# Interface edits to an antibody Fv against an Alteromonadales cold-shock protein

The target was a cold-shock protein from Alteromonadales.

Target sequence (residues unprefixed): MKEEKLMQKKTGIVKWFNAQRGYGFIVSESVDEDIILHHSEIQMDGYRKLNPGDKVTFELDETRKEGISALNVVKI

Starting Fv (heavy chain H:, light chain L:, each numbered sequentially): VH: QVQLQQSGPELVRPGVSVKISCKGSGHSFTDSDMHWVRQSHVKSLEWIGVIEIKFGLTNYNQRFKGKATMTVDKSSSTAYLELARLTSEDSAIYYCSRLEDEGDFDRLYWGQGTTLTVSS VL: DIMLTQSPLSLPVSLGDQASISCRSSQGFLDDDDELSVEWYLQKPGQSPKLLIYKTSNRLSGVPDRFSGSGSGTDFILKISRVEAEDLGVYYCFQLFNGRLTFGGGTKLEIK

The predicted pose of the binder on its target:
């Protein structure tokens, strides 16, 4: 199932998020490089914003050539 | 110093495609976001979309999905806007606008505009 | 999506008058007392928009002090204390959020 292959959930901490630009980065112990955090992947009602230090769950998207990104980001 | 140079005016017939270029200068091109905006007498300013240059992340105004395609060529510091299946309603001045980190705020720098006239 | 509503659409003045331009946002507050801000631009015929005010109230370096911006929440105002000929043109409020630019409809400042 596609979700199971991509959907191994990971935890991380928001490094920074620029609400005007709508993107930022997550750091995670399970991943060496910073992980792209795009506002479209944030799962919350209302304004899609996260703050530095917020703890999140997410799934990795490693299909990009120019960095890795987070899918289905949920604040915990 | 941020400078943006857009390609020249276009006069085209309905139904064709056009590709507008926006050449940036300065050493921070890949660290910026490129916005595309059009302006007509009827609708005034309309946001088309943004491309984050380093990673190629795009966000399109839903109204322009299928109409507009934004791309970048990092090696030449040039952004492109392609517009498909043109109609007279696409006649406007098209601007690129580059968002730069100025320290205390993010600032937009505007190209000179590209006039597109779609006429039968 | 955020909408910005400017008023008036046309503002005829005599040189030396005060001018006041309003911009209302459909959304205001963000999490933790963060507020959306606006930028004010002036566009002259045949030119790109030029930045005057950023973060609601900060004049860009080189902008005369007769320009002032204020506001909070959903309501923003640009004031010109004494209009000069170089101030004529179309004024826009802009807002950037989630990578999206939103524009007011414009206010034409013109001689009556």
């Amino acid at each position: 199932m596609k979700e199971e292959k991509l959907m191994q959930k990971k935890t991380g901490i928001v490094k920074w998020f620029n609400a005007q630009r709508g993107y930022g980065f997550i750091v995670s112990e399970s991943v060496d490089e910073d992980i792209i955090l795009h506002h479209s992947e944030i799962q919350m009602d209302g304004y899609r914003k996260l703050n530095p230090g917020d703890k999140v769950t997410f799934e990795l998207d490693e299909t990009r050539k120019e960095g890795i990104s987070a899918l289905n980001v949920v604040k915990i | 110093q941020v400078q943006l140079q857009q390609s020249g005016p276009e006069l085209v017939r309905p139904g064709v495609s056009v590709k507008i270029s926006c050449k940036g200068s300065g050493h921070s091109f890949t660290d910026s976001d490129m916005h595309w905006v059009r302006q007509s007498h009827v609708k005034s300013l309309e946001w088309i979309g943004v491309i984050e240059i380093k990673f190629g992340l795009t966000n399109y105004n839903q109204r322009f999905k299928g109409k507009a395609t934004m791309t970048v060529d990092k090696s030449s510091s040039t952004a492109y806007l392609e517009l498909a299946r043109l109609t007279s309603e696409d006649s406007a001045i098209y601007y690129c606008s580059r968002l730069e980190d100025e320290g205390d705020f993010d600032r937009l720098y505007w190209g000179q505009g590209t006039t597109l006239t779609v006429s039968s | 999506d955020i909408m910005l509503t400017q008023s008036p659409l046309s503002l005829p003045v005599s040189l030396g008058d005060q001018a006041s331009i309003s911009c209302r946002s459909s959304q205001g507050f963000l999490d933790d007392d963060d507020e959306l801000s606006v930028e004010w631009y002036l566009q002259k015929p045949g030119q790109s928009p030029k930045l005057l005010i950023y973060k609601t109230s900060n004049r860009l370096s080189g902008v005369p002090d007769r320009f002032s911006g204020s506001g909070s929440g959903t309501d923003f105002i640009l004031k010109i204390s004494r209009v000069e000929a170089e101030d004529l043109g179309v004024y826009y409020c802009f807002q950037l959020f989630n990578g999206r630019l939103t524009f007011g409809g414009g206010t034409k400042l013109e001689i009556k």

All structures and binding outcomes were predicted by computation, not measured.

## L: leucine 96 to asparagine

L:Leu96, in CDR-L3, rested against Gln20. With asparagine there, predicted affinity fell, and the starting design was retained. L:Asn96 still touched Gln20, so the contacts did not explain the loss.

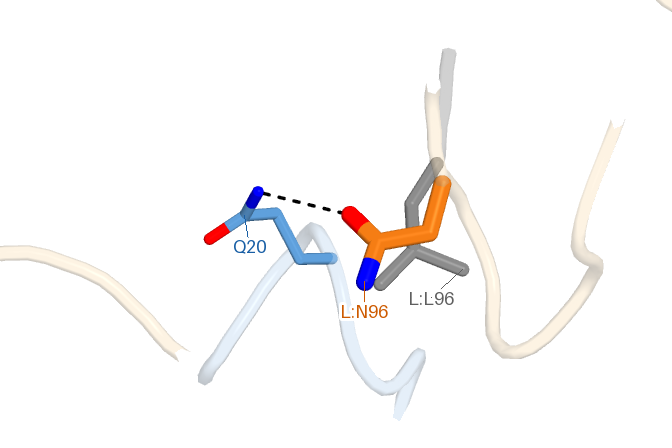
L: leucine 96 to asparagine beside Gln20, with the old side chain gray, the new one orange and the target blue. In every panel, a dashed line is a polar contact in that particular model; the description keeps to bonds found in a majority of the models.

## L: glycine 99 to serine

L:Gly99, also in CDR-L3, formed backbone hydrogen bonds with Gln20 and Arg21. The serine variant was predicted to bind better and became the best design so far. L:Ser99 kept the Gln20 bond and exchanged the Arg21 bond for one to His39, which may have anchored the loop. Elsewhere, H:Leu57 settled against Tyr23, Ile36 and His38, while H:Asp33 left Tyr23 and H:Lys74 lost its salt bridge to Glu66.

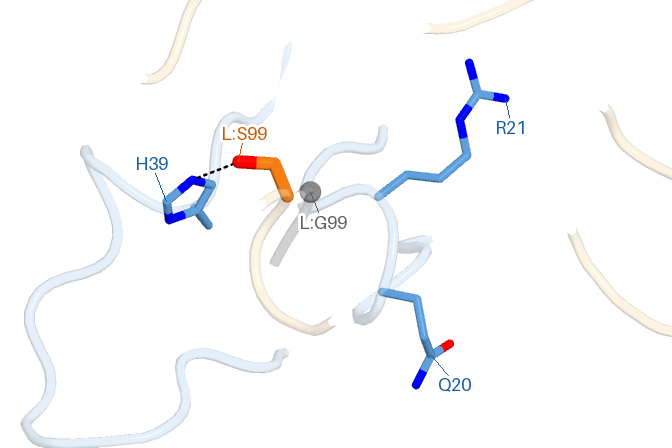
L: glycine 99 to serine, with Gln20, Arg21 and His39.

## L: asparagine 98 to isoleucine

Neighboring L:Asn98 hydrogen-bonded to Ala19, Gln20, His39 and Arg48. Computed binding held about level with isoleucine, and the edit was set aside. L:Ile98 kept the backbone bond to Ala19 and lay against Ala19, His39 and Lys49, suggesting that nonpolar contact offset the lost hydrogen bonds.

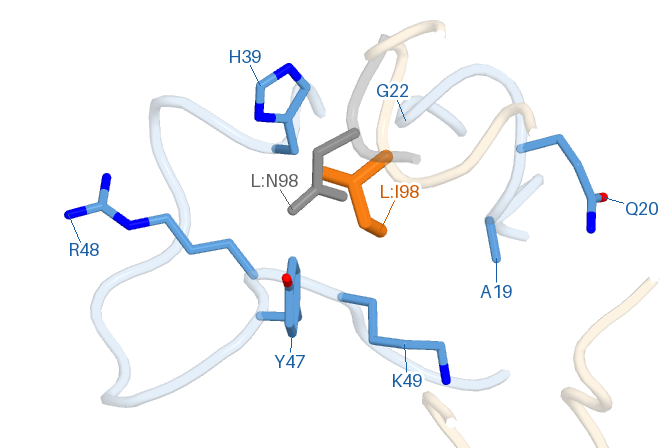
L: asparagine 98 to isoleucine, with Ala19, Gln20, His39, Arg48 and Lys49.

## H: glutamate 52 to tyrosine and L: serine 99 to histidine

H:Glu52, in CDR-H2, touched Tyr23, while L:Ser99 bonded to Gln20 and His39. Predicted affinity fell sharply, and neither edit was kept. The new residues could not be placed reliably, leaving no contacts to explain the result.

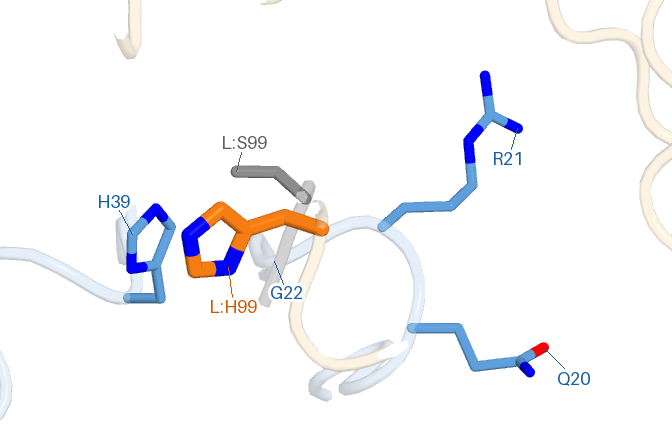
L: serine 99 to histidine, with Gln20, Arg21, Gly22 and His39.

## H: aspartate 106 to phenylalanine and L: asparagine 98 to isoleucine

H:Asp106, in CDR-H3, lay against Arg21, and L:Asn98 still held its hydrogen-bond network. The pair was predicted to boost binding, and both edits were carried forward. H:Phe106 covered Asn18, Gln20 and Arg21, L:Ile98 repeated its earlier contacts, and H:Glu52 gained a salt bridge to Arg21. Since isoleucine alone had been neutral, the gain probably required the phenylalanine, whose flat ring can lie against arginine and amide groups.

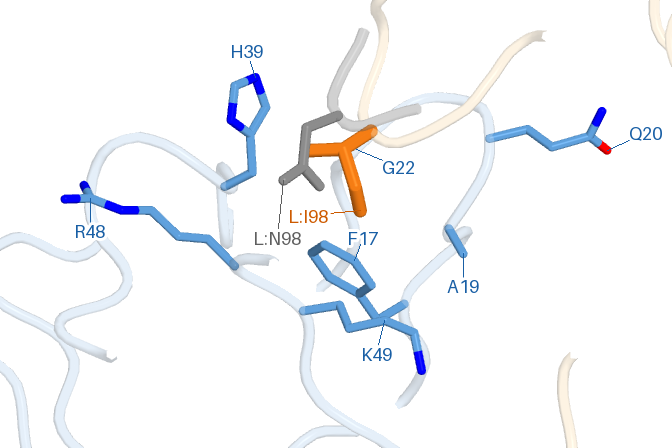
L: asparagine 98 to isoleucine, with Ala19, His39, Lys49 and nearby residues.

## H: leucine 99 to glutamine and L: phenylalanine 97 to tryptophan

H:Leu99, in CDR-H3, only grazed Arg21, whereas L:Phe97, in CDR-L3, sat against Ala19, Tyr47 and Lys49. Computed binding went down, and the pair was dropped. H:Gln99 made little contact and L:Trp97 additionally reached Gln20, but H:Phe106 lost Asn18 and Arg21, and L:Gln27 lost its hydrogen bond to Tyr47. Either edit may have unsettled these neighbors.

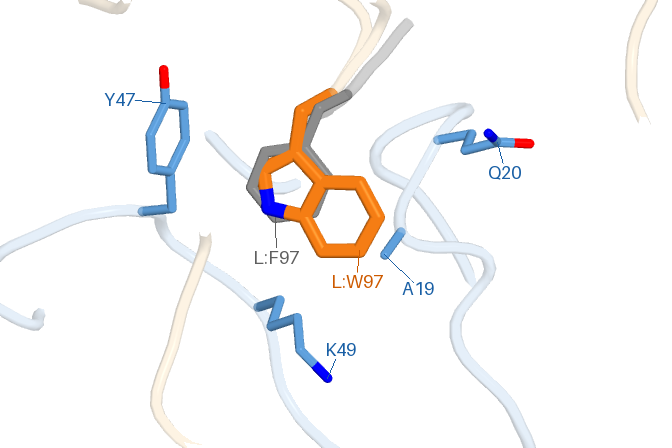
L: phenylalanine 97 to tryptophan, with Ala19, Gln20, Tyr47 and Lys49.

## H: glycine 56 to leucine and L: serine 37 to leucine

H:Gly56, in CDR-H2, brushed Arg64, and L:Ser37, in CDR-L1, had no lasting target contact. Predicted affinity rose, making this the best design so far. H:Leu56 leaned on Glu66, while L:Leu37 remained off the interface. Added contact or internal support of CDR-L1 could have been responsible, but neither edit was tested alone.

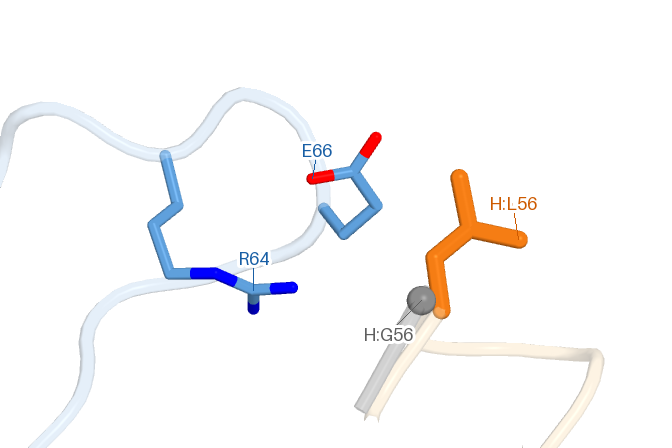
H: glycine 56 to leucine, with Arg64 and Glu66.

## L: phenylalanine 97 to tyrosine and L: serine 99 to tyrosine

L:Phe97 contacted Ala19, Tyr47 and Lys49, and L:Ser99 bonded to Gln20 and His39. The predicted effect was negative, so both edits were discarded. L:Tyr99 spread over Arg21, Gly22 and His39 without the His39 hydrogen bond, and L:Tyr97 merely skimmed Gln20. The added bulk may have displaced the loop.

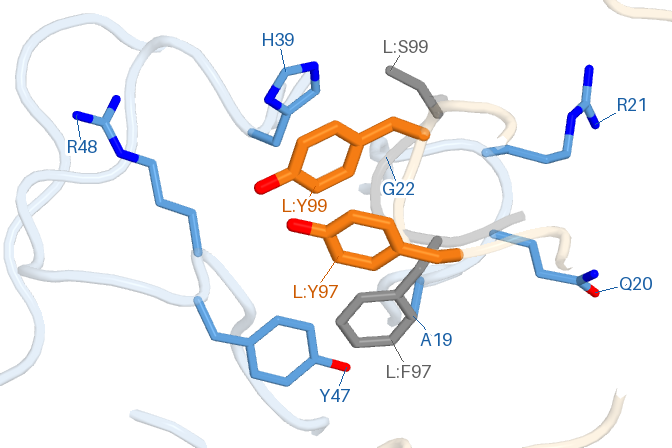
L: serine 99 to tyrosine and L: phenylalanine 97 to tyrosine, with Ala19, Gln20, Arg21, His39 and Tyr47.

## H: leucine 99 to tyrosine

H:Leu99 scarcely reached Arg21. Tyrosine left predicted affinity essentially unchanged and was not adopted. Its ring met Arg21, but H:Phe106 shifted from Asn18 and Arg21 to Gln20, so one ring apparently just replaced another at the arginine.

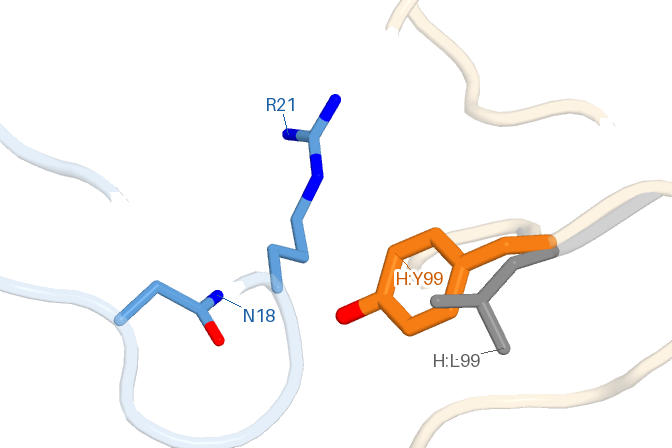
H: leucine 99 to tyrosine, with Asn18 and Arg21.

## H: glutamate 52 to tryptophan

H:Glu52 formed a salt bridge with Arg21 and touched Tyr23. Tryptophan was predicted to diminish binding greatly, and glutamate stayed. H:Trp52 bonded to the Arg21 backbone and contacted Arg21, Tyr23 and His38, while H:Asp33, H:Phe55 and H:Leu57 each lost some packing. The large neutral ring probably both removed a useful charge pair and crowded its neighbors.

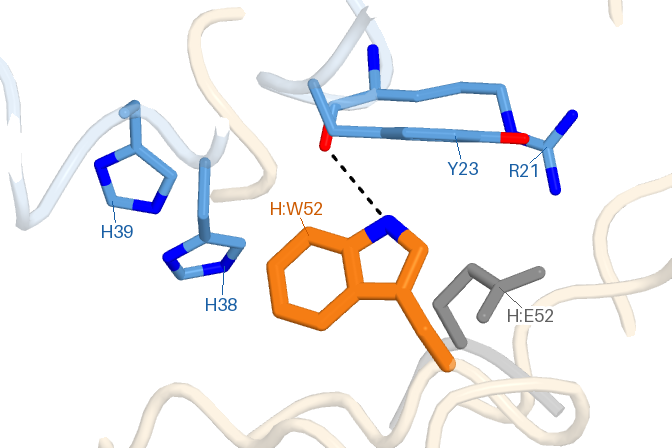
H: glutamate 52 to tryptophan, with Arg21, Tyr23, His38 and His39.

## H: asparagine 59 to leucine and L: leucine 96 to glycine

H:Asn59, in CDR-H2, touched His39, and L:Leu96 rested on Gln20. Computed binding went down steeply, and the pair was rejected. H:Leu59 still met His39, but L:Gly96 hardly reached Gln20, L:Phe97 left Lys49, and L:Ser99 lost its His39 bond. Glycine may have loosened CDR-L3, although the edits' effects were not separated.

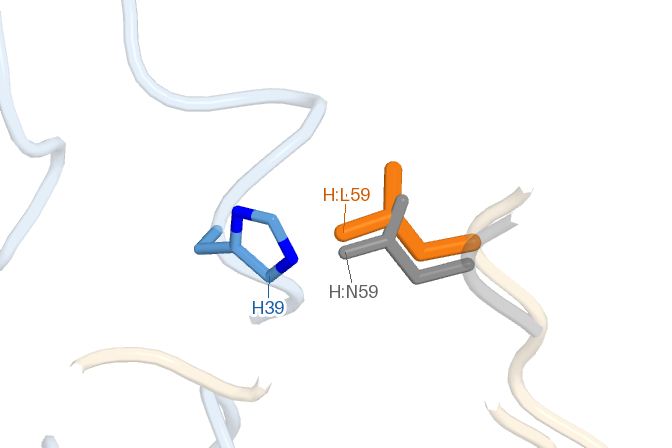
H: asparagine 59 to leucine, with His39.

## L: phenylalanine 97 to tyrosine

L:Phe97, lying against Ala19, Tyr47 and Lys49, was now edited alone. The variant was predicted to bind about equally well, and phenylalanine was retained. L:Tyr97 kept Ala19 and Tyr47 but not Lys49, and Tyr47 gained contact with L:Ile98 while losing its bond to L:Gln27. This tolerance suggested that the earlier double-tyrosine loss depended on L:Tyr99.

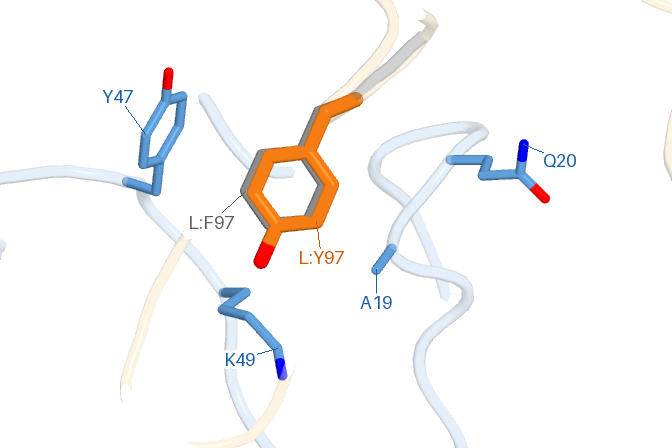
L: phenylalanine 97 to tyrosine, with Ala19, Gln20, Tyr47 and Lys49.

## H: leucine 57 to tyrosine and L: serine 99 to glutamine

H:Leu57, in CDR-H2, nestled among Tyr23, Ile36 and His38, while L:Ser99 bonded to Gln20 and His39. The predicted effect was strongly negative, and neither edit was kept. H:Tyr57 traded Tyr23 for Arg64. L:Gln99 preserved serine's bonds and added one to the Arg21 backbone, but H:Asn59 left His39. Either larger side chain may have fitted poorly despite the extra hydrogen bonding.

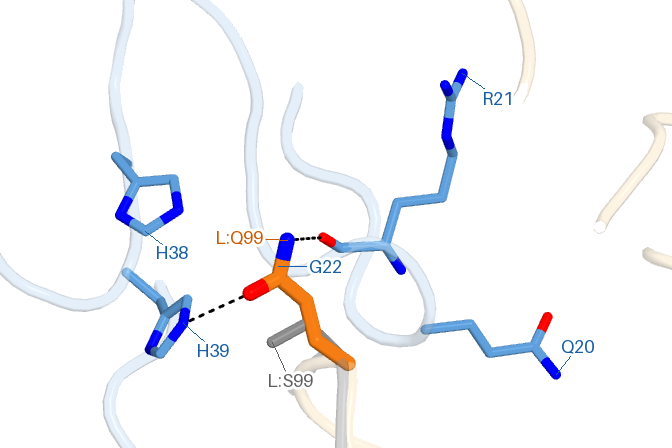
L: serine 99 to glutamine, with Gln20, Arg21, His38 and His39.

## L: serine 99 to isoleucine

This variant changed only L:Ser99, the hydrogen-bond partner of Gln20 and His39. Predicted affinity fell far below that of the best design so far, and serine stayed. L:Ile99 kept the Gln20 backbone bond and pressed against Arg21 and His39, but lost the His39 hydrogen bond. A branched, nonpolar group seemed ill suited to this polar site.

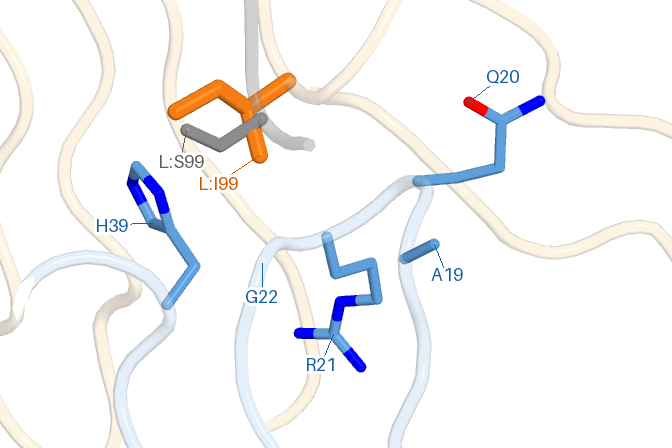
L: serine 99 to isoleucine, with Gln20, Arg21, Gly22 and His39.

## H: serine 32 to asparagine

H:Ser32, in CDR-H1, made only glancing contact with Arg21. The predicted effect was neutral, and the edit was not carried forward. H:Asn32 was just as peripheral, which probably explained the indifference.

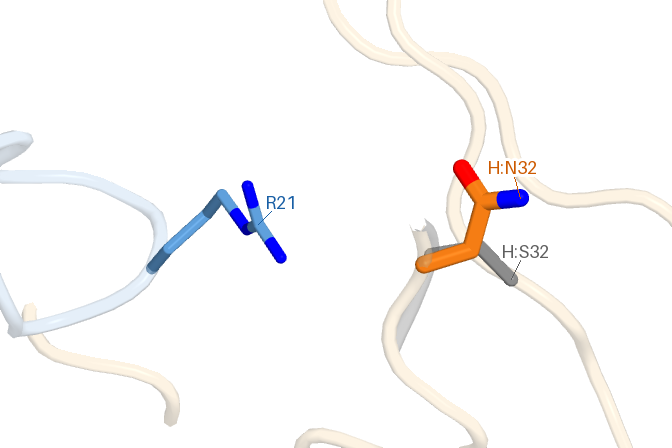
H: serine 32 to asparagine, with Arg21.

## H: phenylalanine 55 to glycine and L: aspartate 34 to serine

H:Phe55, in CDR-H2, lay across Tyr23, Phe25, Ile36 and Glu66, and L:Asp34, in CDR-L1, formed a salt bridge with Lys49. This variant was predicted to bind far worse and was discarded. H:Gly55 retained only a backbone bond to Arg64, L:Ser34 hardly met Lys49, and H:Glu52 lost its bridge to Arg21. Lost hydrophobic burial and lost charge pairing could both have contributed.

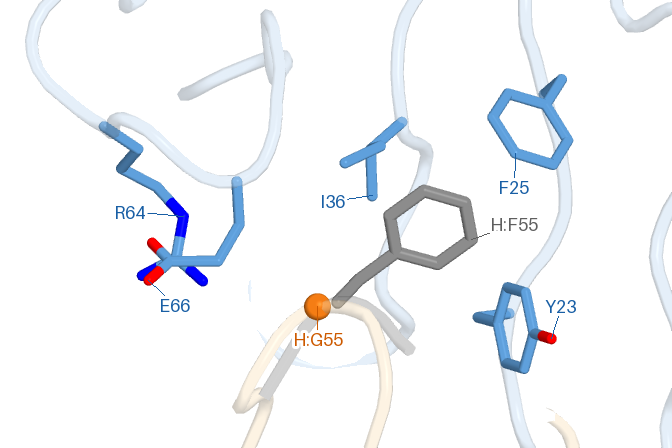
H: phenylalanine 55 to glycine, with Tyr23, Phe25, Ile36, Arg64 and Glu66.

## The final design and what the predictions favored

The best design overall combined L: glycine 99 to serine, H: aspartate 106 to phenylalanine, L: asparagine 98 to isoleucine, H: glycine 56 to leucine and L: serine 37 to leucine. It was predicted to bind far better than the starting design, with a confidently modelled interface.

Final sequence: VH: QVQLQQSGPELVRPGVSVKISCKGSGHSFTDSDMHWVRQSHVKSLEWIGVIEIKFLLTNYNQRFKGKATMTVDKSSSTAYLELARLTSEDSAIYYCSRLEDEGDFFRLYWGQGTTLTVSS VL: DIMLTQSPLSLPVSLGDQASISCRSSQGFLDDDDELLVEWYLQKPGQSPKLLIYKTSNRLSGVPDRFSGSGSGTDFILKISRVEAEDLGVYYCFQLFISRLTFGGGTKLEIK

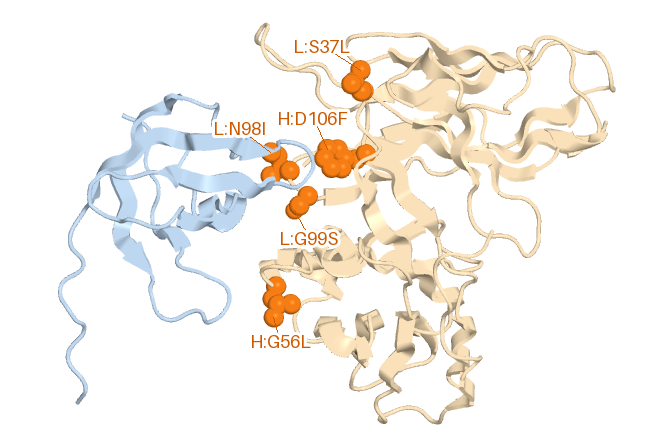
The final complex, with the target pale blue, the binder pale orange and side chains differing from the start as orange spheres.

The predictions favored hydrophobic side chains, H:Phe55 and H:Leu57, over the target's Tyr23, Phe25 and Ile36 patch. Around Arg21, they favored the acids H:Asp33 and H:Glu52 together with the ring of H:Phe106. In the light chain, they favored L:Leu96 against Gln20, phenylalanine or tyrosine at L:97 against Ala19 and Tyr47, and the small, polar L:Ser99 bonded to His39. Backbone bonds to Ala19 and Gln20 and the salt bridge from L:Asp34 to Lys49 completed that side.

The predictions argued against larger side chains at L:99, aromatic rings at H:52, asparagine or glycine at L:96, and removing H:Phe55 and L:Asp34 together, although several of these lessons rested on paired edits. Added bulk often failed to raise predicted affinity when its new contacts came at a neighbor's expense.